The target was a STAS-like domain-containing protein from Staphylococcaceae.

Target sequence: MVRKKTLVVSEYVDGFVYNKQGDIIYNEISRILLNNEAVEISLENVNVVTSSFLNSAFVRFTDYLTFNEFKQKLIFKNGQPHVINMIKDRIIFAYQSNSKKIVKR

Starting nanobody, numbered sequentially along the chain: QVQLVESGGGLVQAGGSLRLSCAASGRTSSISAMAWFRQAPGKEREFVAAVSRRGSTLYADSVKGRFTISRDNAKNTVFLQMNSLKPEDTAVYYCAAANSRSGALTVGGLDYWGQGTQVTVSS

The two are predicted to dock like this:
């Protein structure tokens, strides 16, 4: 079992709209992943998110991780259903796009 | 299928700079990210920096602010600009690459490795 750290998103940023806010979360997740650990990403008090925030915070990791690694290492919890669904849809879309790109030279 | 060749290593005084290059050849269209790792004598190989196909970057805390990774997509070449070098940066630096079916953040996840280039920082 991989060691896990908990990251409460709302403790690091006061909004979930801008790329800069996403970059803060990205950097914190990166430290945990580079330490060969999983991260439980708690979305308590995260009511509204934008595509810009989600792309900067989470979707960037799809270029560095396989889909299985992403599911094992980035664990989302305590989120409202609409936020969770938005994240899942964007991650799935990113991996689908990556598969299409590897077909050609 | 992919070959990686590092260059640019050498001896430099503390506080100095070096620029490492890694040229990729072969079936490079499958590469999703390229990374630099380093290994000091008697230590495990450790992550330094990565750059994704889309230009996102990632740095180990020990080099953040001093090292810059960049990519020239036209030449399939990745660079590591190393500034403010310290004796503890002394290591063999390895270029590595991951395709979309592999991870880029750990040694065990990377598909392709270069042979390494020595960087020595004297005090």
């Amino acid at each position: 079992m991989v060691r896990k750290k908990t990251l409460v998103v709302s403790e690091y940023v006061d909004g979930f709209v801008y790329n800069k806010q996403g970059d803060i979360i990205y950097n914190e997740i990166s430290r945990i992943l580079l330490n060969n650990e999983a991260v439980e990403i708690s979305l308590e008090n995260v009511n509204v998110v934008t595509s810009s925030f989600l792309n900067s915070a989470f979707v960037r990791f799809t270029d560095y991780l396989t889909f299985n690694e992403f599911k094992q290492k980035l664990i989302f919890k305590n989120g409202q259903p609409h936020v969770i669904n938005m994240i899942k849809d964007r991650i799935i879309f990113a991996y689908q796009s990556n598969s299409k790109k590897i077909v050609k030279r | 299928q992919v070959q990686l060749v590092e260059s640019g290593g050498g001896l430099v005084q503390a506080g100095g700079s070096l620029r490492l290059s890694c040229a990729a050849s072969g079936r490079t269209s499958s590469i999703s990210a390229m990374a630099w790792f380093r290994q000091a004598p008697g230590k495990e190989r450790e992550f330094v920096a990565a750059v994704s196909r889309r230009g996102s970057t990632l740095y180990a805390d020990s080099v953040k602010g001093r090292f810059t990774i960049s990519r020239d997509n036209a030449k399939n070449t990745v660079f590591l600009q190393m500034n403010s070098l310290k004796p503890e940066d002394t290591a063999v630096y390895y270029c590595a690459a991951a395709n979309s079916r592999s991870g880029a953040l750990t040694v065990g996840g990377l598909d392709y490795w270069g042979q390494g280039t020595q960087v020595t920082v004297s005090s």

The structures and binding effects described here are a model's informed guesses, not measurements.

The first candidate combined S56G in CDR2 with S100T and G103V in CDR3, and was predicted to bind far worse than the starting design, which remained the reference. S56 had hydrogen-bonded to target R60, S100 had rested against target I102, and G103 had skimmed the stretch around target Y64. The model could not place the variant reliably. Losing the serine hydroxyl or crowding the glycine site might have been responsible.

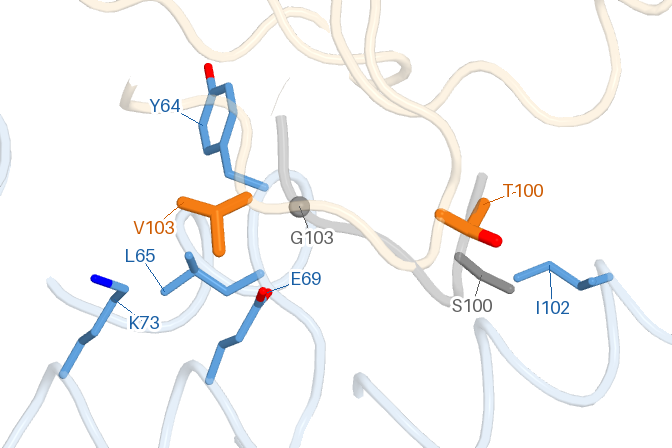
G103V and S100T beside target Y64, L65, E69 and I102, with old side chains in gray, new ones in orange and target residues in blue. These views use one predicted model apiece and draw its polar contacts as dashes; a bond that most other predictions lack is treated as absent in the text.

In the model, S52L and R53L together appeared to leave the nanobody much worse at binding. S52 in CDR2 had hydrogen-bonded to target D63 and sat against Y64, while R53 only brushed target K101. No dependable pose emerged. Leucine cannot replace that hydrogen bond and may have been too bulky at 52, though neither change was tested alone.

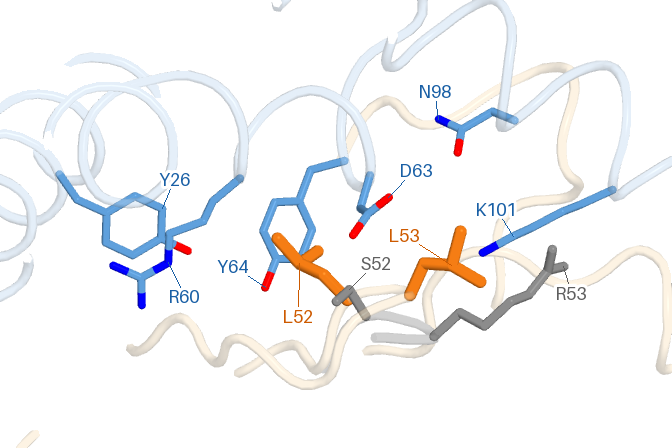
S52L and R53L laid onto the earlier design's pose, near target D63, Y64 and K101.

With S100K alone, predicted affinity was lower than the reference's. The serine had packed against target I102, but the lysine found no stable partner, and binder S32 lost its hydrogen bond to the backbone of target D63. A long, charged side chain seemed a poor substitute for a small one beside this hydrophobic residue.

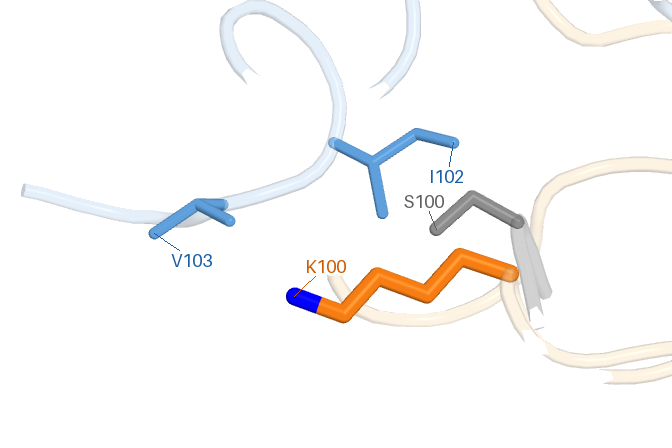
S100K with target I102 and V103.

The candidate carrying L58F and S100R behaved as a severely compromised binder in the prediction. L58 in CDR2 had nestled among target S30, L34 and Y64, and S100 against I102, whereas the variant's placement was uncertain. A rigid ring may have fitted poorly at 58, but the arginine also resembled the unfavorable lysine at 100.

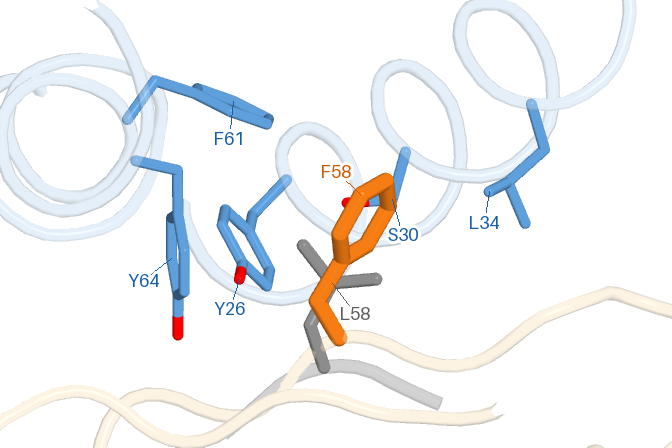
L58F among target Y26, S30, L34 and Y64.

Together, S29G, R53K and L105F appeared to make modelled binding much weaker. Position 29 in CDR1 made no lasting contact either way, and position 53 lost its faint touch on target K101. In CDR3, F105 kept the leucine's contacts with target L34, Y64 and L65 and also reached L33 and F61. However, binder A104 stopped packing on Y64, and S32 lost its hydrogen bond. The larger ring may have gained its contacts by unseating other residues.

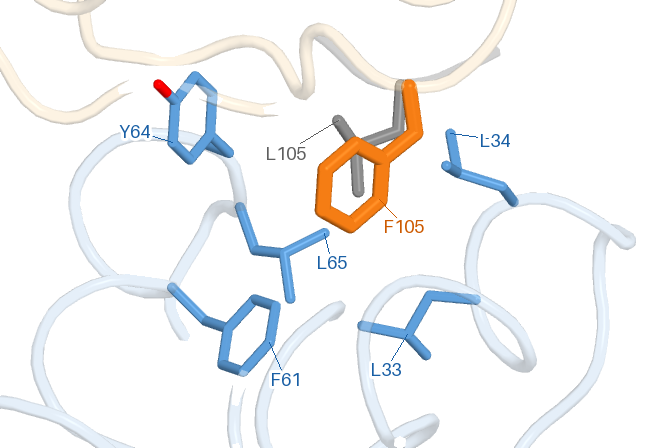
L105F among target L33, L34, F61, Y64 and L65.

Predicted affinity fell steeply with A104R and L105R. Both original CDR3 residues had packed against target Y64, with A104 also forming a backbone-to-backbone hydrogen bond to it and L105 reaching L34 and L65. The model found no convincing arrangement for the variant, plausibly because long, charged side chains are costly to bury against such a hydrophobic patch.

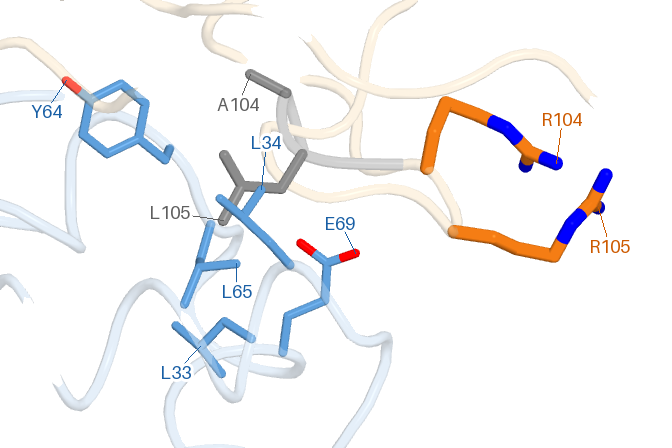
A104R and L105R laid onto the earlier design's pose, near target L34, Y64, L65 and E69.

The CDR3 changes A98G, A104V and D111A gave a predicted improvement in binding, and this candidate became the reference. Positions 98 and 111 had no consistent target contact before or after. V104 preserved the alanine's backbone hydrogen bond and packing with target Y64, while binder S32 gained packing against target D63. Valine may have filled the space better, but the other changes could equally have helped by reshaping the loop.

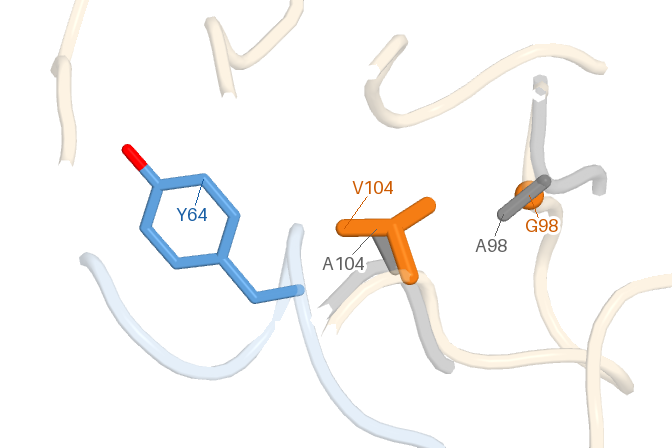
A104V and A98G, shown with target Y64.

In the model, G103Q with L105S left the binder much less able to hold the target. G103 had lightly touched target Y64, L65, T66 and E69, and L105 had packed against Y64 and L65. The variant had no trustworthy pose. Serine would offer those hydrophobic residues little to pack against, and glutamine would add bulk where the loop ran close to the target.

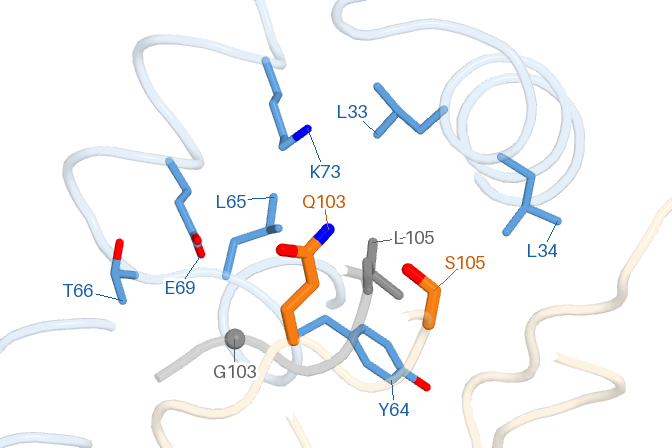
G103Q and L105S near target Y64, L65, T66 and E69.

For A33L, S56R and R101H, predicted affinity was far below the reference's. Binder A33 in CDR1 had lain against target Y64, S56 had hydrogen-bonded to target R60, and R101 in CDR3 had grazed T66. The new complex could not be modelled with confidence. An arginine at 56 would face another positive charge in R60, making repulsion one plausible contributor.

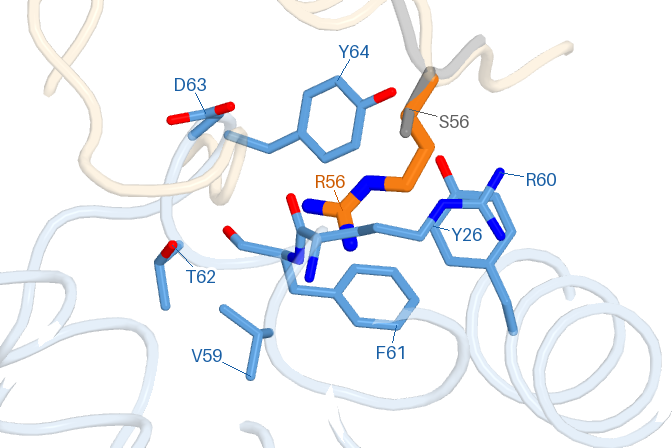
S56R laid onto the earlier design's pose, near target Y26, R60 and Y64.

The candidate with S32Y, L58V and R101K was also modelled as a badly compromised binder. Y32 only skimmed the target, losing the serine's hydrogen bond and packing with D63. V58 still met target Y64 and hydrogen-bonded to it through the backbone, but no longer reached Y26 or S30, suggesting that valine was too short. Position 101 remained peripheral. A new hydrogen bond from binder R54 to target N98 evidently did not compensate.

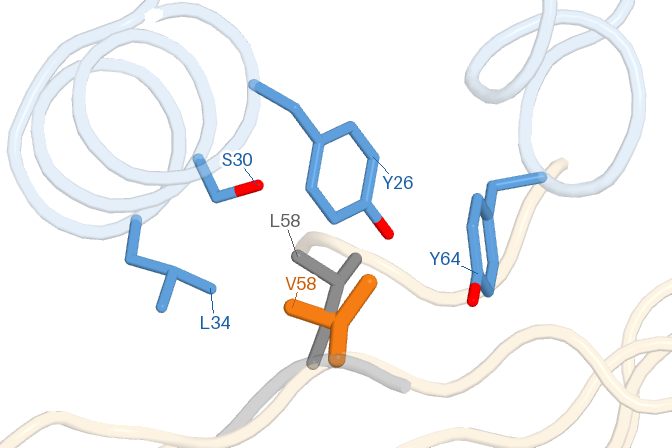
L58V with target Y26, S30, L34 and Y64.

Combining R27K, S52L and L58S appeared to weaken computed binding sharply. R27 in CDR1 had been near the like-charged target R105, a pairing that lysine would preserve. S52 had packed against target D63 and Y64, and L58 against Y26, S30 and Y64. With no reliable pose to inspect, crowding at 52 and lost hydrophobic packing at 58 were both reasonable suspects.

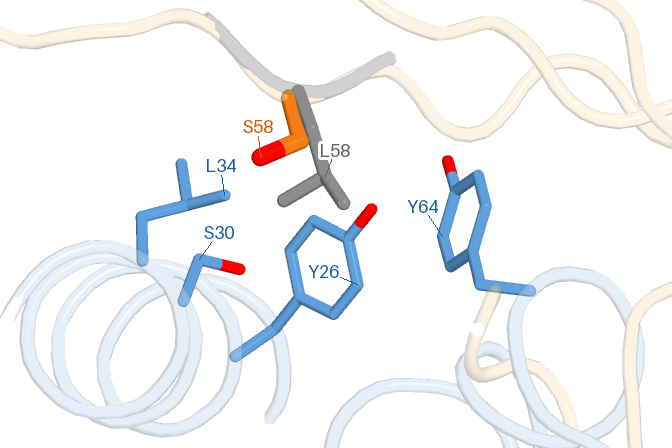
L58S laid onto the earlier design's pose, near target Y26, S30, L34 and Y64.

With A33L and Y59F, expected affinity was again far lower. Position 59 in CDR2 made only glancing contact with target L34 as either residue. The binder's new L33 still packed against target Y64, but binder A50 no longer did, and S32 lost its hold on target D63. The extra bulk at 33 may have pushed these neighbors away.

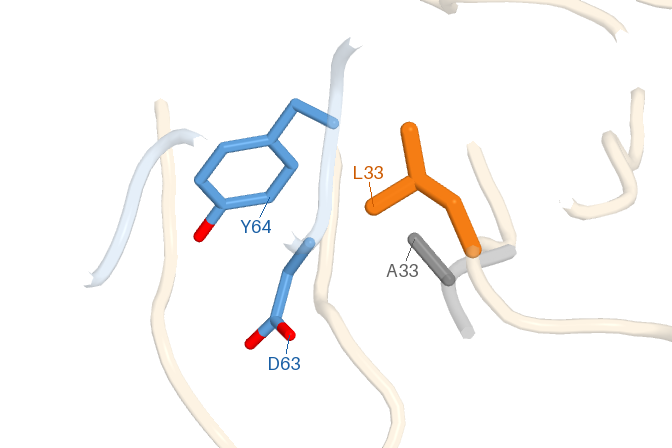
A33L beside target D63 and Y64.

G103S with L105Q produced a heavily compromised binder in the prediction. The glycine's light touch and the leucine's packing on target Y64 and L65 gave way to an unresolved pose. Glutamine is closer to leucine in size than serine is, so polarity at 105 may have been the problem, though glycine was again replaced at the same time.

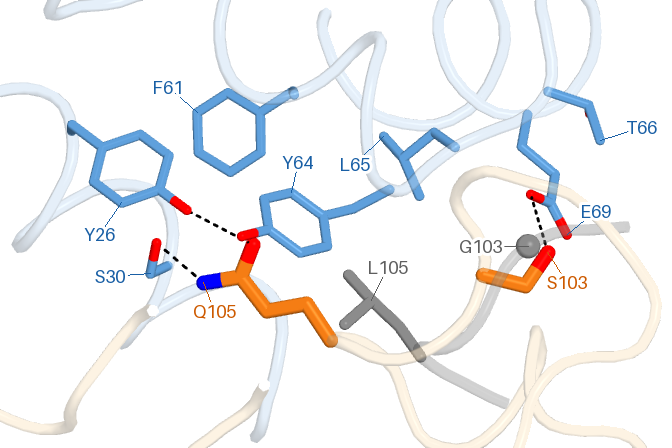
L105Q and G103S near target Y64, L65, T66 and E69.

In the model, S32N and S56D appeared to leave the nanobody better at binding, and the pair joined the reference. D56 replaced the serine's hydrogen bond to target R60 with a salt bridge and kept the backbone hydrogen bond to Y64. N32 still packed against target D63 but lost the hydrogen bond there. Binder R54 gained packing on D63 and lost a hydrogen bond to T62, while A33 eased away from Y64. The complementary charge at 56 was the likeliest source of the gain, although it was not isolated.

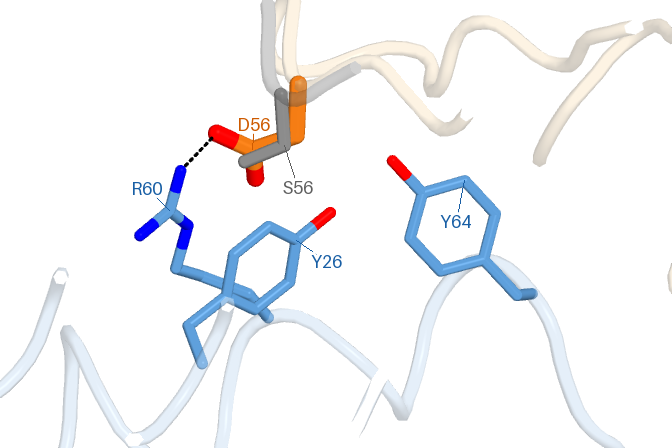
S56D with target Y26, R60 and Y64.

L58I alone raised predicted affinity above the reference's and was carried forward. In the reference, leucine had packed against target Y26, S30 and Y64. Isoleucine kept those contacts and added L34. The two side chains are the same size but branch at different carbons, so the gain probably came from a better match in shape.

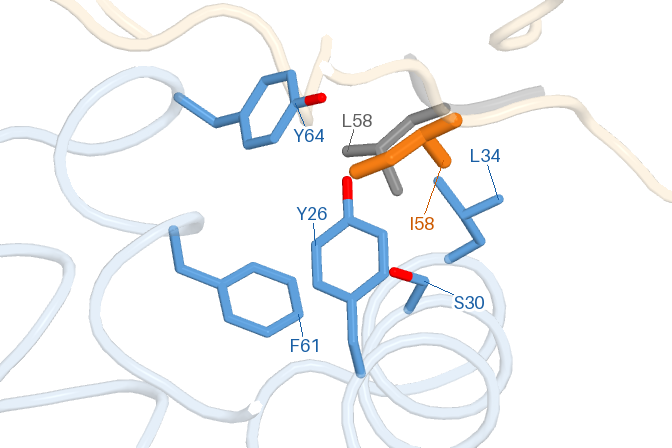
L58I among target Y26, S30, L34 and Y64.

N32R was predicted to bind about as well as the reference, so N32 stayed. Arginine packed against target D63, as asparagine had, and also reached N98. It formed no salt bridge with the aspartate, which may explain why the added positive charge brought no clear benefit.

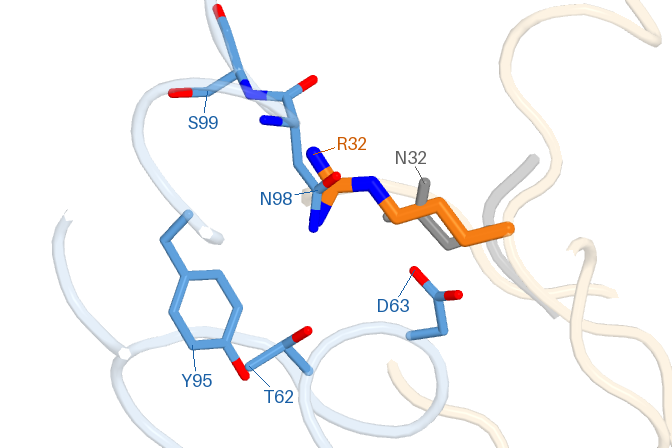
N32R near target D63 and N98.

In the model, R53I appeared to leave the binder worse off. The arginine in CDR2 had been close to target K101, another positive charge, and the isoleucine made no persistent contact. Removing that pairing might have been expected to help, so the contacts did not explain the decline.

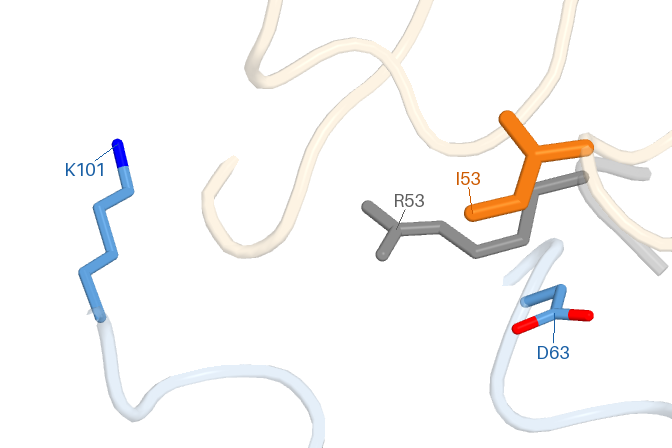
R53I with target D63 and K101.

Predicted affinity with R27K and V104W was far below the reference's. Position 27 stayed clear of the target. W104 reached target L33, F61, L65 and K73 as well as Y64, but exchanged the valine's backbone hydrogen bond to Y64 for a bond to the backbone of L33. The pose shifted: binder S52 gained a hydrogen bond to target D63, while N32 came away from D63, and A50 and T57 lost their contacts with Y64. Making room for tryptophan seemed to disrupt the wider interface.

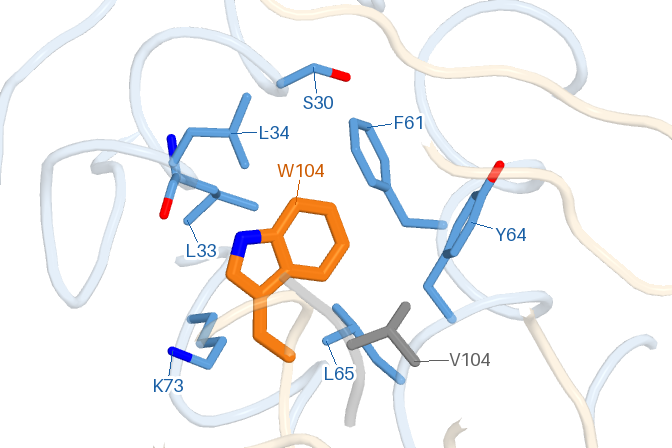
V104W with the old binder laid onto the new pose, near target L33, F61, Y64, L65 and K73.

V104L behaved as a compromised binder in the prediction and was not kept. Leucine retained the backbone hydrogen bond to target Y64 but lost the valine's packing against it, and binder D56 ended up near the like-charged target D63. Even one extra carbon, with the branch moved outward, seemed to spoil the fit.

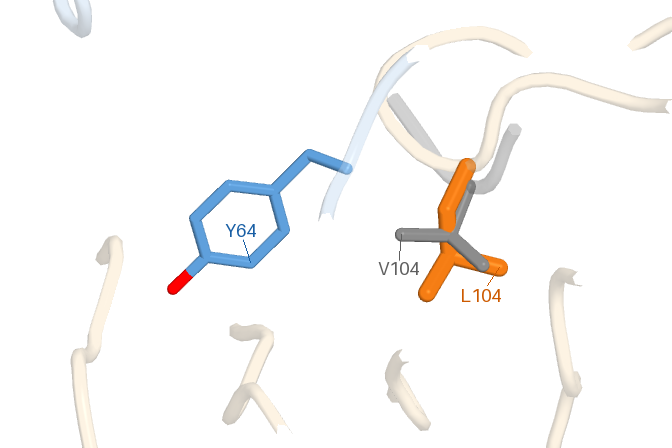
V104L beside target Y64.

The best design overall was the L58I candidate, which carried S32N, S56D, L58I, A98G, A104V and D111A. It had a confidently modelled interface and was predicted to bind far better than the starting nanobody.

Final sequence: QVQLVESGGGLVQAGGSLRLSCAASGRTSSINAMAWFRQAPGKEREFVAAVSRRGDTIYADSVKGRFTISRDNAKNTVFLQMNSLKPEDTAVYYCAAGNSRSGVLTVGGLAYWGQGTQVTVSS

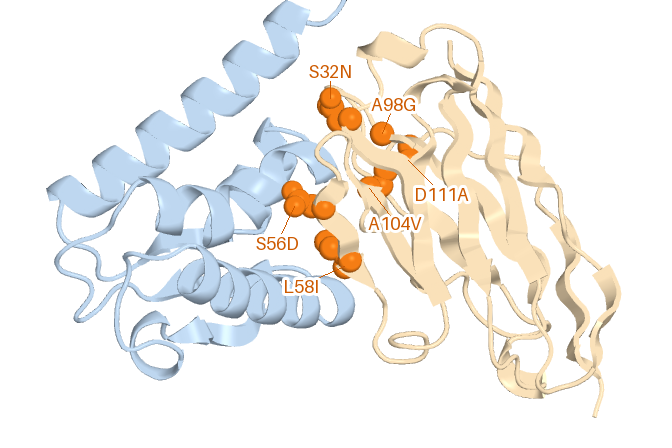
The whole final complex, with the target in pale blue, the binder in pale orange and side chains that differ from the start as orange spheres.

The predictions favor a binder that fits closely around target Y64. That means small residues at binder positions 33, 50 and 52, and compact hydrophobic ones at 58, 104 and 105. Isoleucine is preferred at 58, where it also meets target Y26, S30 and L34. Valine suits 104, and leucine at 105 covers Y64 and L65. Framework F47 adds packing on L34, while the backbones of 56, 57 and 104 hydrogen-bond to Y64.

Around that core, the model favors complementary charges, with binder D56 facing target R60 and binder R54 facing target D63. Position 32 accepts asparagine or arginine about equally. R53 and S100 are worth retaining, as probably is G103, though it was never changed alone.

The predictions argue against side chains larger than valine at 104 and, less directly because the changes came in groups, against bulk at 33 or 52, positive charge at 56, and polar or aromatic replacements at 58 or 105. Large side chains that reached more of the target did not improve modelled binding when the fit around Y64 and D63 suffered.